The target was the ESX-1 secretion-associated protein EspD, from Actinomycetota: MSDLGQQVGDVSVPESTEEFYAREFTVFNPAGSVGVTCNGRGQISALMLEPEALTNDETLAEEIVAIAGLARAKQRMELRLFTLLSAEAQGRNPDPIDRFCRRTQKLPTPEEYQDMESAEFARRYPA

The starting design was a 64-residue minibinder: MDEEEEENREEEEILEDLIEAVKKALKKLRKKGYDPPEVEKKFEKIIRFLESILRELKEEDEED

Predicted complex (target, then binder):
């Protein structure tokens, strides 16, 4: 519905803060054999490993750390989006909030997150 | 300076959570009875590696 009935307030409001905190953000390596989940509070909450796919003990730990960092960065990107959408739903001016997210919290934009993921994958998994 | 300290603290939180997640994954494997010694050694190596990084990060925080 493209009219004013989008109800920038209640109906079109993004999830509540508690609903956001319960969300999970998962990143997998390209092979899908290593996955790390970060919840909406920014906590690493799960690790998914294919036991039979484990072939190199020493590089696996470094890979897990790298994927965990991406999962946290993904959560921070989603926090930025949630913060801005919530502000718009409350009728607040998004400009100072966007500046706070960018300068103070240093939360990545979706493009910045995608660049981070692509750079890490290119560095770690050269084709 | 404050940015470097904040980054170290964030990395510490990630590592602490990750160490717990690895320990939980190992505990689940033990409960299912799928616990070959080779898998346990790999998990122990991962835990030791993560703990060594965390120890180094905590030493850096003490300097600040």
């Amino acid at each position: 519905m493209s009219d004013l009935g989008q109800q920038v307030g209640d109906v079109s409001v993004p999830e509540s803060t508690e609903e956001f905190y319960a969300r999970e953000f998962t990143v997998f390596n390209p092979a899908g054999s290593v996955g790390v989940t970060c919840n909406g509070r920014g906590q690493i909450s799960a690790l998914m490993l294919e036991p039979e796919a484990l072939t190199n003990d020493e590089t696996l730990a470094e890979e897990i750390v790298a994927i965990a960092g991406l999962a946290r960065a993904k959560q921070r990107m989603e926090l930025r989006l949630f913060t801005l959408l919530s502000a718009e739903a409350q009728g607040r001016n998004p400009d100072p909030i966007d500046r706070f997210c960018r300068r103070t919290q240093k939360l990545p934009t979706p493009e910045e997150y995608q660049d981070m993921e692509s750079a890490e994958f290119a560095r770690r998994y050269p084709a | 300076m404050d940015e470097e300290e904040e980054e170290n603290r964030e990395e510490e939180e990630i590592l602490e959570d990750l160490i717990e997640a690895v320990k939980k994954a190992l505990k689940k494997l033990r409960k299912k009875g799928y616990d070959p010694p080779e898998v346990e050694k790999k998990f122990e190596k991962i835990i030791r590696f993560l703990e060594s990084i965390l120890r180094e990060l905590k030493e850096e925080d003490e300097e600040d």

The site on EspD had a largely nonpolar middle, with Leu60, Ala61, Ile64, Val65 and Ala68 on a helix, and Ile44, Ala46, Leu47 and Leu49 in and beside a strand. Around these lay Leu54 and the charged Asp57, Glu58, Arg72 and Lys106. The binder laid two helices across this surface, the first toward the target's Ile44 and Arg72, the second toward its Leu54 and Ala61.

All structures here were computer models, and all effects on binding were predicted from them rather than measured. Each mutant was built on and compared with the best design so far, called the reference.

## Mutant 1: K42H

Variant K42H, scored against the target, showed a large loss in predicted affinity. In the starting design, Lys42 on the binder's second helix packed against the target's Leu54, hydrogen-bonded to its backbone and formed a salt bridge with Asp57. Histidine is shorter and usually uncharged, so it may have held this edge less securely. The mutant had no reliable docked position, however, so its contacts could not be checked.

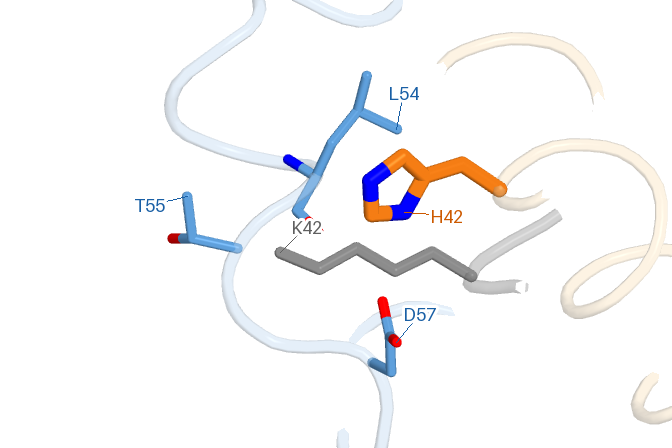
K42H near the target's Leu54, Thr55 and Asp57, with the old side chain in gray, the new one in orange and target residues in blue. Throughout, dashed lines are the polar contacts of just the one model drawn; only those that persist from model to model count as bonds in the text.

## Mutant 2: L18M

What L18M did, basically, was sharply reduce predicted binding. Leu18, on the binder's first helix, had rested on the target's Ile64, Val65 and Ala68 in the middle of the site. Methionine is also nonpolar, but it is unbranched and more flexible. The model could not place the mutant with confidence, which suggested that this patch needed a particular shape as well as a greasy side chain.

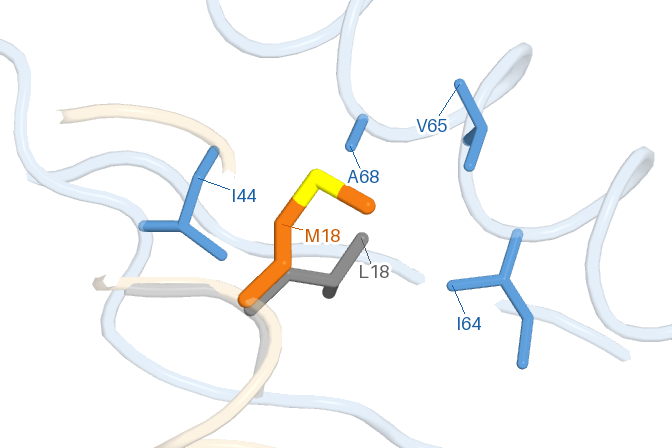
L18M beside the target's Ile44, Ile64, Val65 and Ala68.

## Mutant 3: E10D and K45M

Incorporating E10D and K45M reduced predicted affinity. The binder's Glu10 had lain against the target's Arg72 and formed a salt bridge with it, while its Lys45 only grazed the acidic Asp57 and Glu58. Aspartate keeps the charge with less reach, and methionine gives up a positive charge near an acidic loop. Either could have mattered, and no dependable pose emerged to help tell them apart.

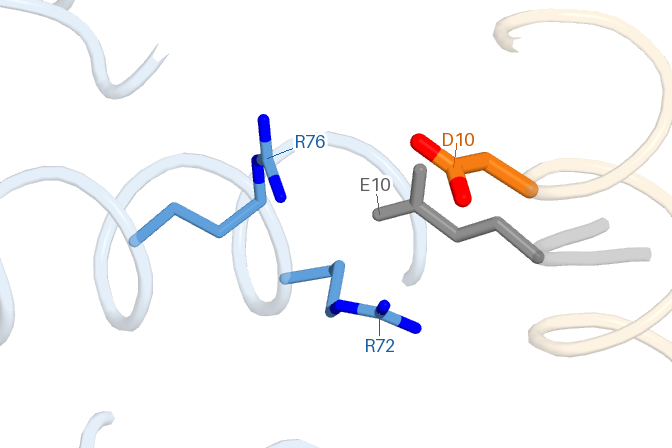
E10D near the target's Arg72 and Arg76.

## Mutant 4: L18F

Against the target, L18F made for a much worse predicted binder. The binder's Leu18 gave way to a broad, rigid ring where it had met the target's Ile64, Val65 and Ala68, and the docking again became uncertain. With methionine and phenylalanine both faring badly, the likeliest reading was that leucine's compact, branched shape suited this spot.

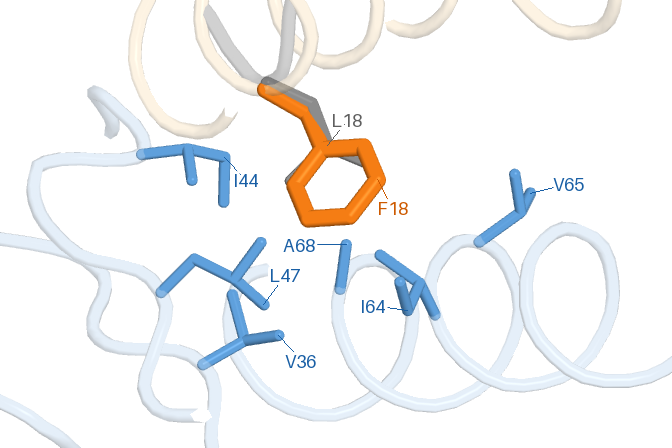
L18F, laid onto the reference's pose, among the target's Ile44, Leu47, Ile64, Val65 and Ala68.

## Mutant 5: E10R

Within the binder, the E10R change decreased predicted affinity for the target. It put a positive side chain where the binder's Glu10 had paired with the target's positive Arg72. No trustworthy pose was found, but trading attraction for repulsion was a plausible cause. Together with the aspartate mutant, this hinted that both charge and reach counted here.

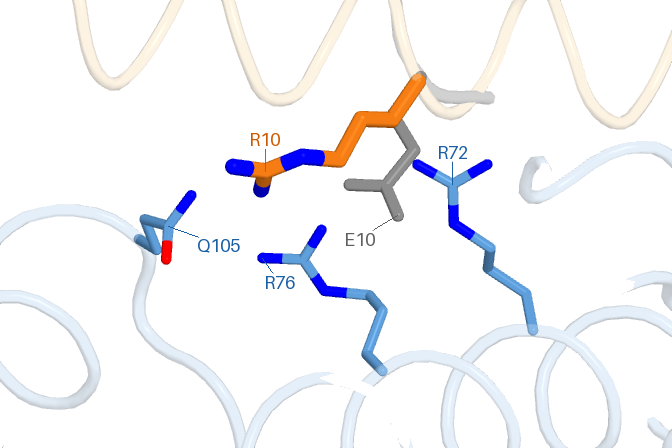
E10R near the target's Arg72, Arg76 and Gln105.

## Mutant 6: E10Q, V22Y and K42R

The variant with E10Q, V22Y and K42R showed a large loss in computed affinity. Glutamine removed the charge that had paired the binder's Glu10 with the target's Arg72. Tyrosine added considerable bulk where the binder's Val22 had touched the target's Leu47, and arginine kept the positive charge facing Asp57 in a bigger group. The mutant had no convincing placement, and the loss could not be assigned to any one edit.

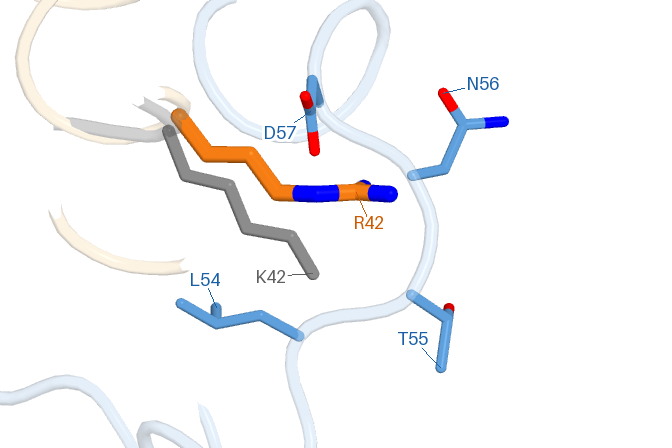
K42R, with the mutant laid onto the reference's pose, near the target's Leu54, Thr55, Asn56 and Asp57.

## Mutant 7: F43Y

What F43Y did was strongly boost predicted binding. Phe43, on the binder's second helix, had made only glancing contact with the target's Leu49, whereas tyrosine packed against both Leu49 and Leu54. The added hydroxyl made no evident hydrogen bond to the target, so the benefit probably came from the ring settling better against these leucines. This mutant became the reference.

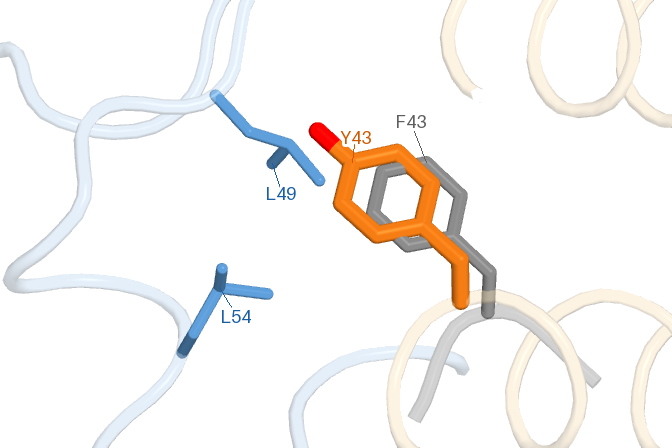
F43Y beside the target's Leu49 and Leu54.

## Mutant 8: D17L

Incorporating D17L greatly reduced predicted affinity. Asp17, on the binder's first helix, had packed against the target's Gln43 and Ile44 and hydrogen-bonded to the backbone of Ile44. A leucine side chain cannot make that bond, and the mutant could not be docked reliably. Because such bonds demand a specific distance and angle, this one may have helped fix the helix in place.

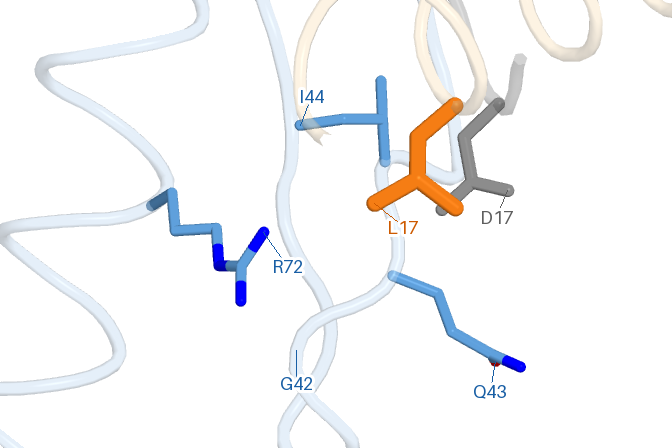
D17L near the target's Gly42, Gln43, Ile44 and Arg72.

## Mutant 9: A21Q

Against the target, A21Q made for an essentially unchanged binder in the prediction. The binder's Ala21 had touched Ala46 on the target's strand, and glutamine did the same without finding a partner for its amide. Elsewhere, the binder's Val39 lost its packing on the target's Leu54. There seemed to be room for a longer side chain at position 21, but this one brought no advantage and was not kept.

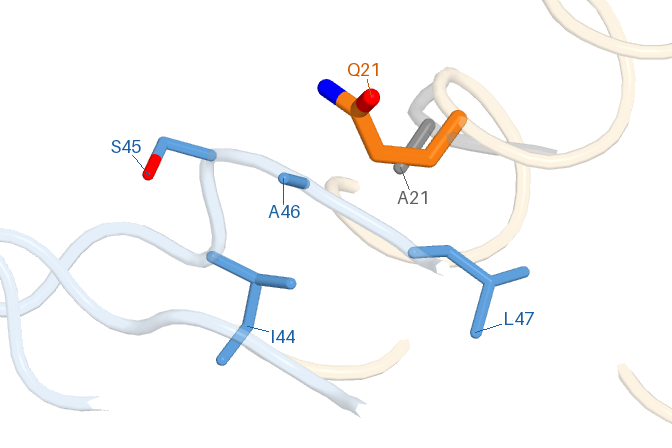
A21Q alongside the target's Ile44, Ser45, Ala46 and Leu47.

## Mutant 10: A21K, K42L and K45M

Together, A21K, K42L and K45M sharply decreased the binder's predicted affinity, and it docked in a different pose. In the reference, the binder's Lys42 had held the backbone of the target's Leu54, and its Lys45 had formed a salt bridge with Asp57. Their nonpolar replacements ended up far away, Leu42 on the target's Gly69 and Arg72, and Met45 on Gln43 and Ile44. Meanwhile, binder position 21 left the target's Ala46, and its new lysine paired with Asp57. Moving the positive charge between helices may have encouraged the rearrangement, though the edits were not separated.

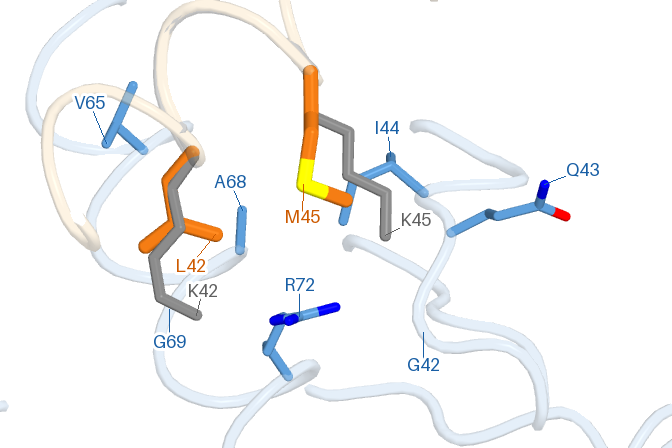
K42L and K45M, with the old binder laid onto the new pose, near the target's Gln43, Ile44, Gly69 and Arg72.

## Mutant 11: D17M

Variant D17M, scored against the target, showed a loss in predicted affinity. Like the binder's Asp17 before it, methionine packed on the target's Gln43 and Ile44, but the hydrogen bond to the Ile44 backbone was gone. The penalty was milder than with leucine, perhaps because a flexible chain fitted more easily. Both results pointed to the value of the polar contact.

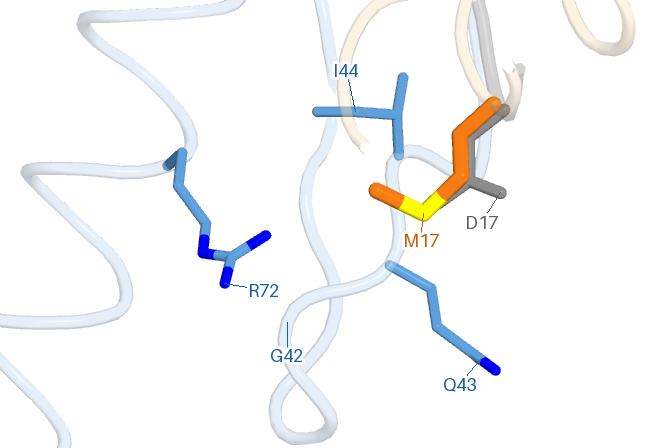
D17M near the target's Gly42, Gln43, Ile44 and Arg72.

## Mutant 12: I46L and L50F

What I46L and L50F did together was boost predicted binding. On the binder's second helix, Ile46 had packed on the target's Leu60 and Ile64, and leucine reached Ala61 as well. A turn further along, the binder's Leu50 had only brushed the target's Ala61 and Val65, while phenylalanine packed on Ala61, Ile64 and Val65. Fuller coverage of this nonpolar face probably explained the gain, which came even though the binder's Glu10 lost its salt bridge with the target's Arg72. The pair was carried into the new reference.

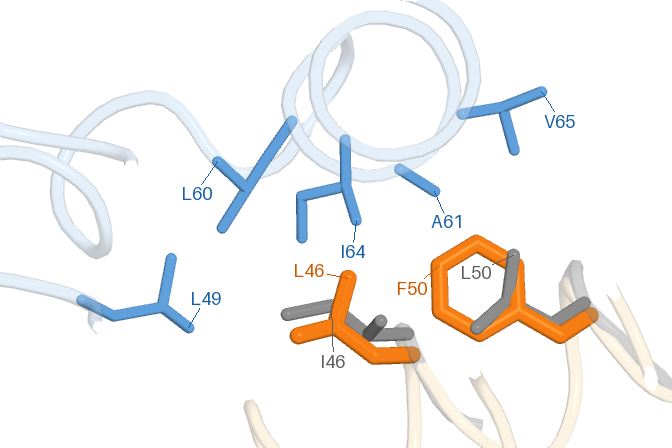
I46L and L50F against the target's Leu49, Leu60, Ala61, Ile64 and Val65.

## Mutant 13: E3D, A21I and F49K

Incorporating E3D, A21I and F49K raised predicted affinity. The binder's Glu3 had been in only faint contact with the target's Lys106 in the reference, and aspartate formed a salt bridge there. Isoleucine at binder position 21 extended alanine's contact with the target's Ala46 to Ile44 and Ser45. Lysine at binder position 49 kept phenylalanine's packing on the target's Ala61 and added a hydrogen bond to the Glu58 backbone, a good use of a long chain with a polar tip.

Elsewhere, the binder's Glu10 regained its salt bridge with the target's Arg72, and its Ile14 picked up the target's Ile44 and Ala68 as Leu18 let go of Ala68. Any of the edits could have contributed, and all three were carried forward in the reference.

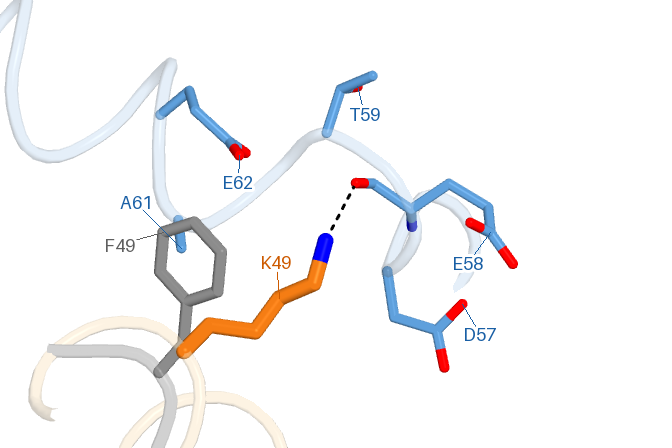
F49K near the target's Asp57, Glu58, Thr59, Ala61 and Glu62.

## Mutant 14: I14L, L15Y and K45Q

Against the target, I14L, L15Y and K45Q made for a worse predicted binder. The binder's Leu14 kept isoleucine's contacts with the target's Ile44, Ala68 and Arg72, and its Tyr15 sat on Val65 as leucine had. Glutamine at binder position 45, however, lost lysine's packing and salt bridge with the target's Asp57.

The binder's Glu10 and Glu13 also lost their salt bridges with the target's Arg72. Glu10 traded its packing there for a backbone hydrogen bond, and the binder's Leu18 and Ile21 gained packing on the target's Ala68 and Leu47, respectively. The missing charge pairs may have outweighed these additions, but no single edit could be blamed.

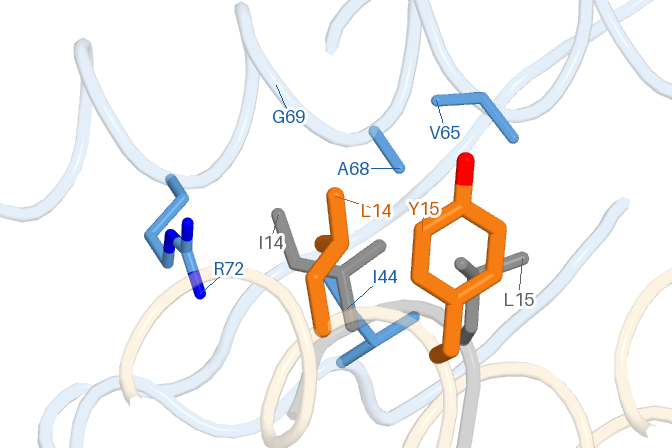
I14L and L15Y near the target's Ile44, Val65, Ala68, Gly69 and Arg72.

## Mutant 15: S52M

Within the binder, S52M did not appreciably alter predicted affinity. Neither serine nor methionine at this position on the second helix kept any lasting contact with the target. The salt bridge between the binder's Glu13 and the target's Arg72 disappeared without evident cost, suggesting that it was dispensable on its own. The reference stayed as it was.

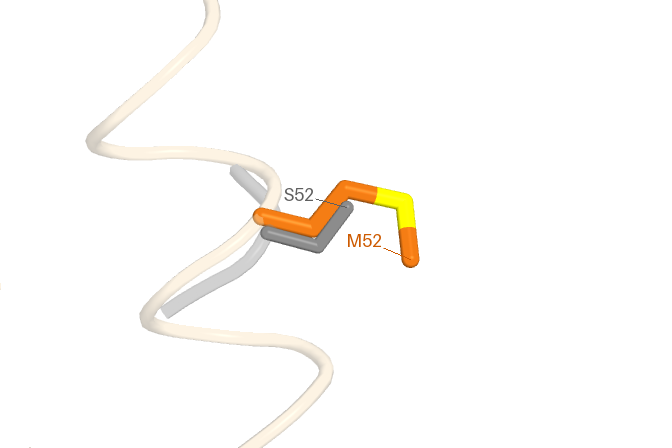
S52M, with no target residue close enough to be drawn.

## Mutant 16: K42R

Variant K42R showed about the same computed affinity as the reference. Arginine reproduced what the binder's Lys42 had done, packing on the target's Leu54, hydrogen-bonding to its backbone and pairing with Asp57, and it also touched Thr55. It appeared to be an equivalent substitute and was not adopted. This cast suspicion on E10Q or V22Y in mutant 6, although the background had changed since then.

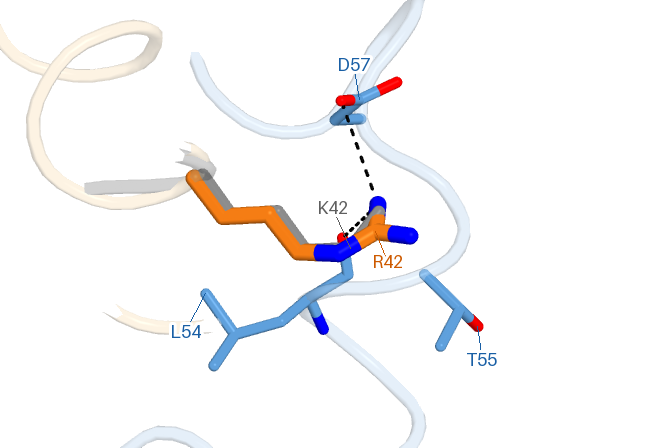
K42R beside the target's Leu54, Thr55 and Asp57.

## Mutant 17: A25F

What A25F did, basically, was leave predicted binding as it was. Ala25, on the binder's first helix, had no persistent contact with the target, and the much larger phenylalanine found none either. Nonpolar bulk apparently offered nothing without a target surface to cover, and the edit was dropped.

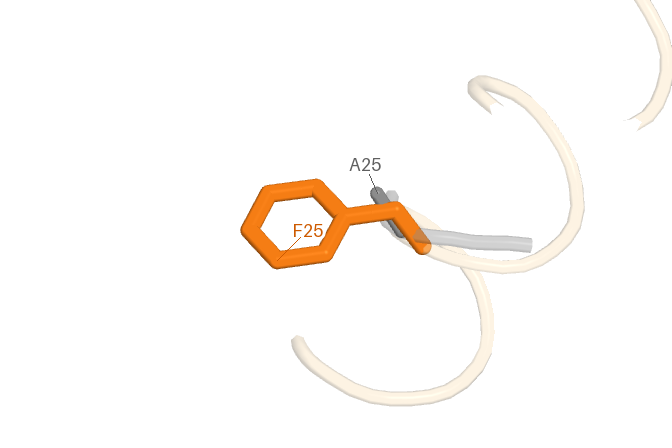
A25F, with no target residue near enough to be drawn.

## Mutant 18: K42H, I53M and E62A

Incorporating K42H, I53M and E62A left predicted affinity roughly unchanged, and the reference stood. The binder's His42 kept lysine's packing and backbone hydrogen bond with the target's Leu54, and replaced the Asp57 salt bridge with a hydrogen bond. The binder's Ile53 had skimmed the target's Glu62, whereas Met53 packed on Val65. Binder position 62 stayed clear of the target as either residue, and the binder's Lys49 lost its bond to the target's Glu58 backbone.

K42H alone had been very costly in the starting design. The improved interface may have held histidine where it could bond, or the accompanying edits may have compensated.

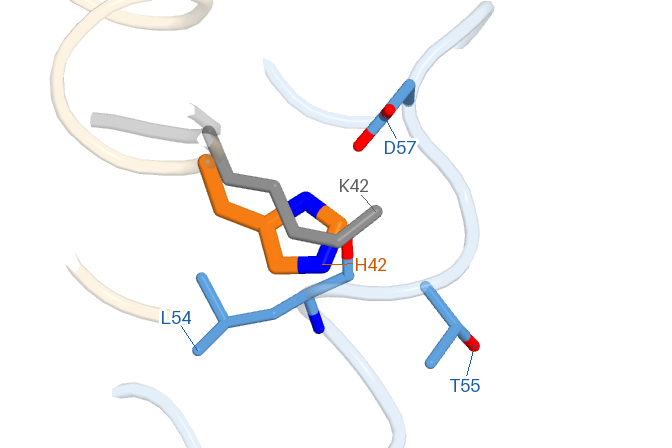
K42H beside the target's Leu54, Thr55 and Asp57.

## Mutant 19: D2T, V39Y and I53M

Against the target, D2T, V39Y and I53M made for a binder predicted to be about as good as the reference. Binder position 2 had no stable target contact before or after. The binder's Tyr39 packed on the target's Leu54, which valine had hardly reached, and Met53 turned isoleucine's light contact with the target's Glu62 into packing on Glu62 and Val65. The contacts did not explain why this added packing brought no gain, and the edits were not kept.

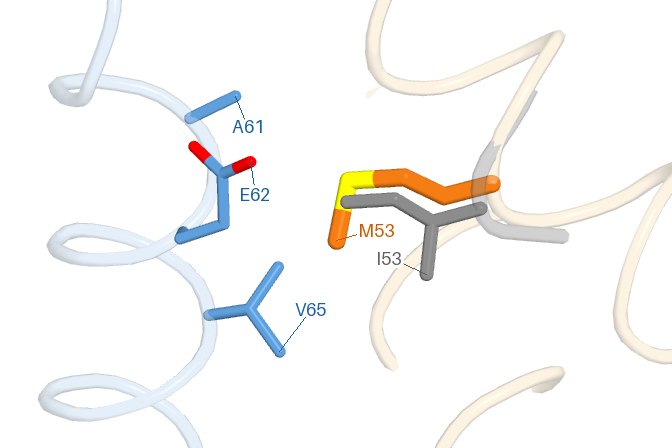
I53M near the target's Ala61, Glu62 and Val65.

## The best design and what EspD wanted

The best design overall was mutant 13: MDDEEEENREEEEILEDLIEIVKKALKKLRKKGYDPPEVEKKYEKLIRKFESILRELKEEDEED

It carried E3D, A21I, F43Y, I46L, F49K and L50F. Its interface was modelled with confidence, and it was predicted to bind far better than the starting design.

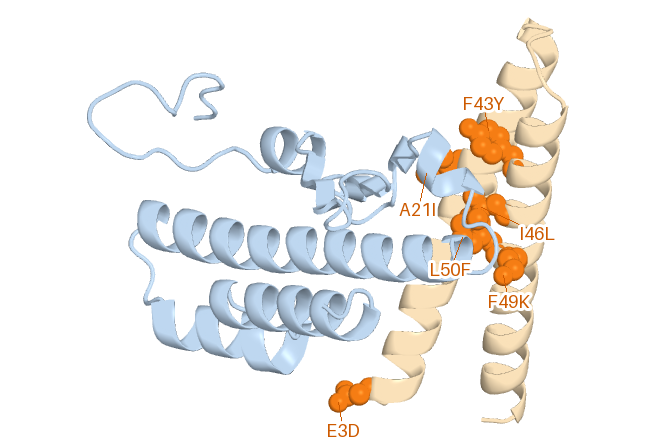
The final complex, with the target in pale blue, the binder in pale orange and side chains that differ from the start as orange spheres.

The predictions favored well-fitted nonpolar side chains over the middle of the site. That meant leucine at binder position 18 against the target's Ile64 and Val65, and the Leu46 and Phe50 pair across the target's Leu60, Ala61, Ile64 and Val65. Tyrosine at binder position 43, against the target's Leu54, gave the clearest gain from a single edit. The binder's Ile14 and Ile21 covered the target's Ile44 and its surroundings, though neither was tested alone.

Around that center, the predictions favored matched polar groups: aspartate at binder position 17 for the target's Ile44 backbone, glutamate at 10 facing Arg72, and lysine or arginine at 42 for the Leu54 backbone and Asp57. Histidine at 42 was tolerated only in a later design with other edits. The binder's Lys45 facing Asp57, Lys49 by the Glu58 backbone and Asp3 facing Lys106 fitted the same pattern, with support only from combined edits.

The predictions argued against methionine or phenylalanine at binder position 18, nonpolar side chains at 17, a positive charge opposite the target's Arg72, and designs that stripped the positive charges facing its Asp57. Extra bulk at binder positions 25 and 52, which did not reach the target, brought no predicted benefit.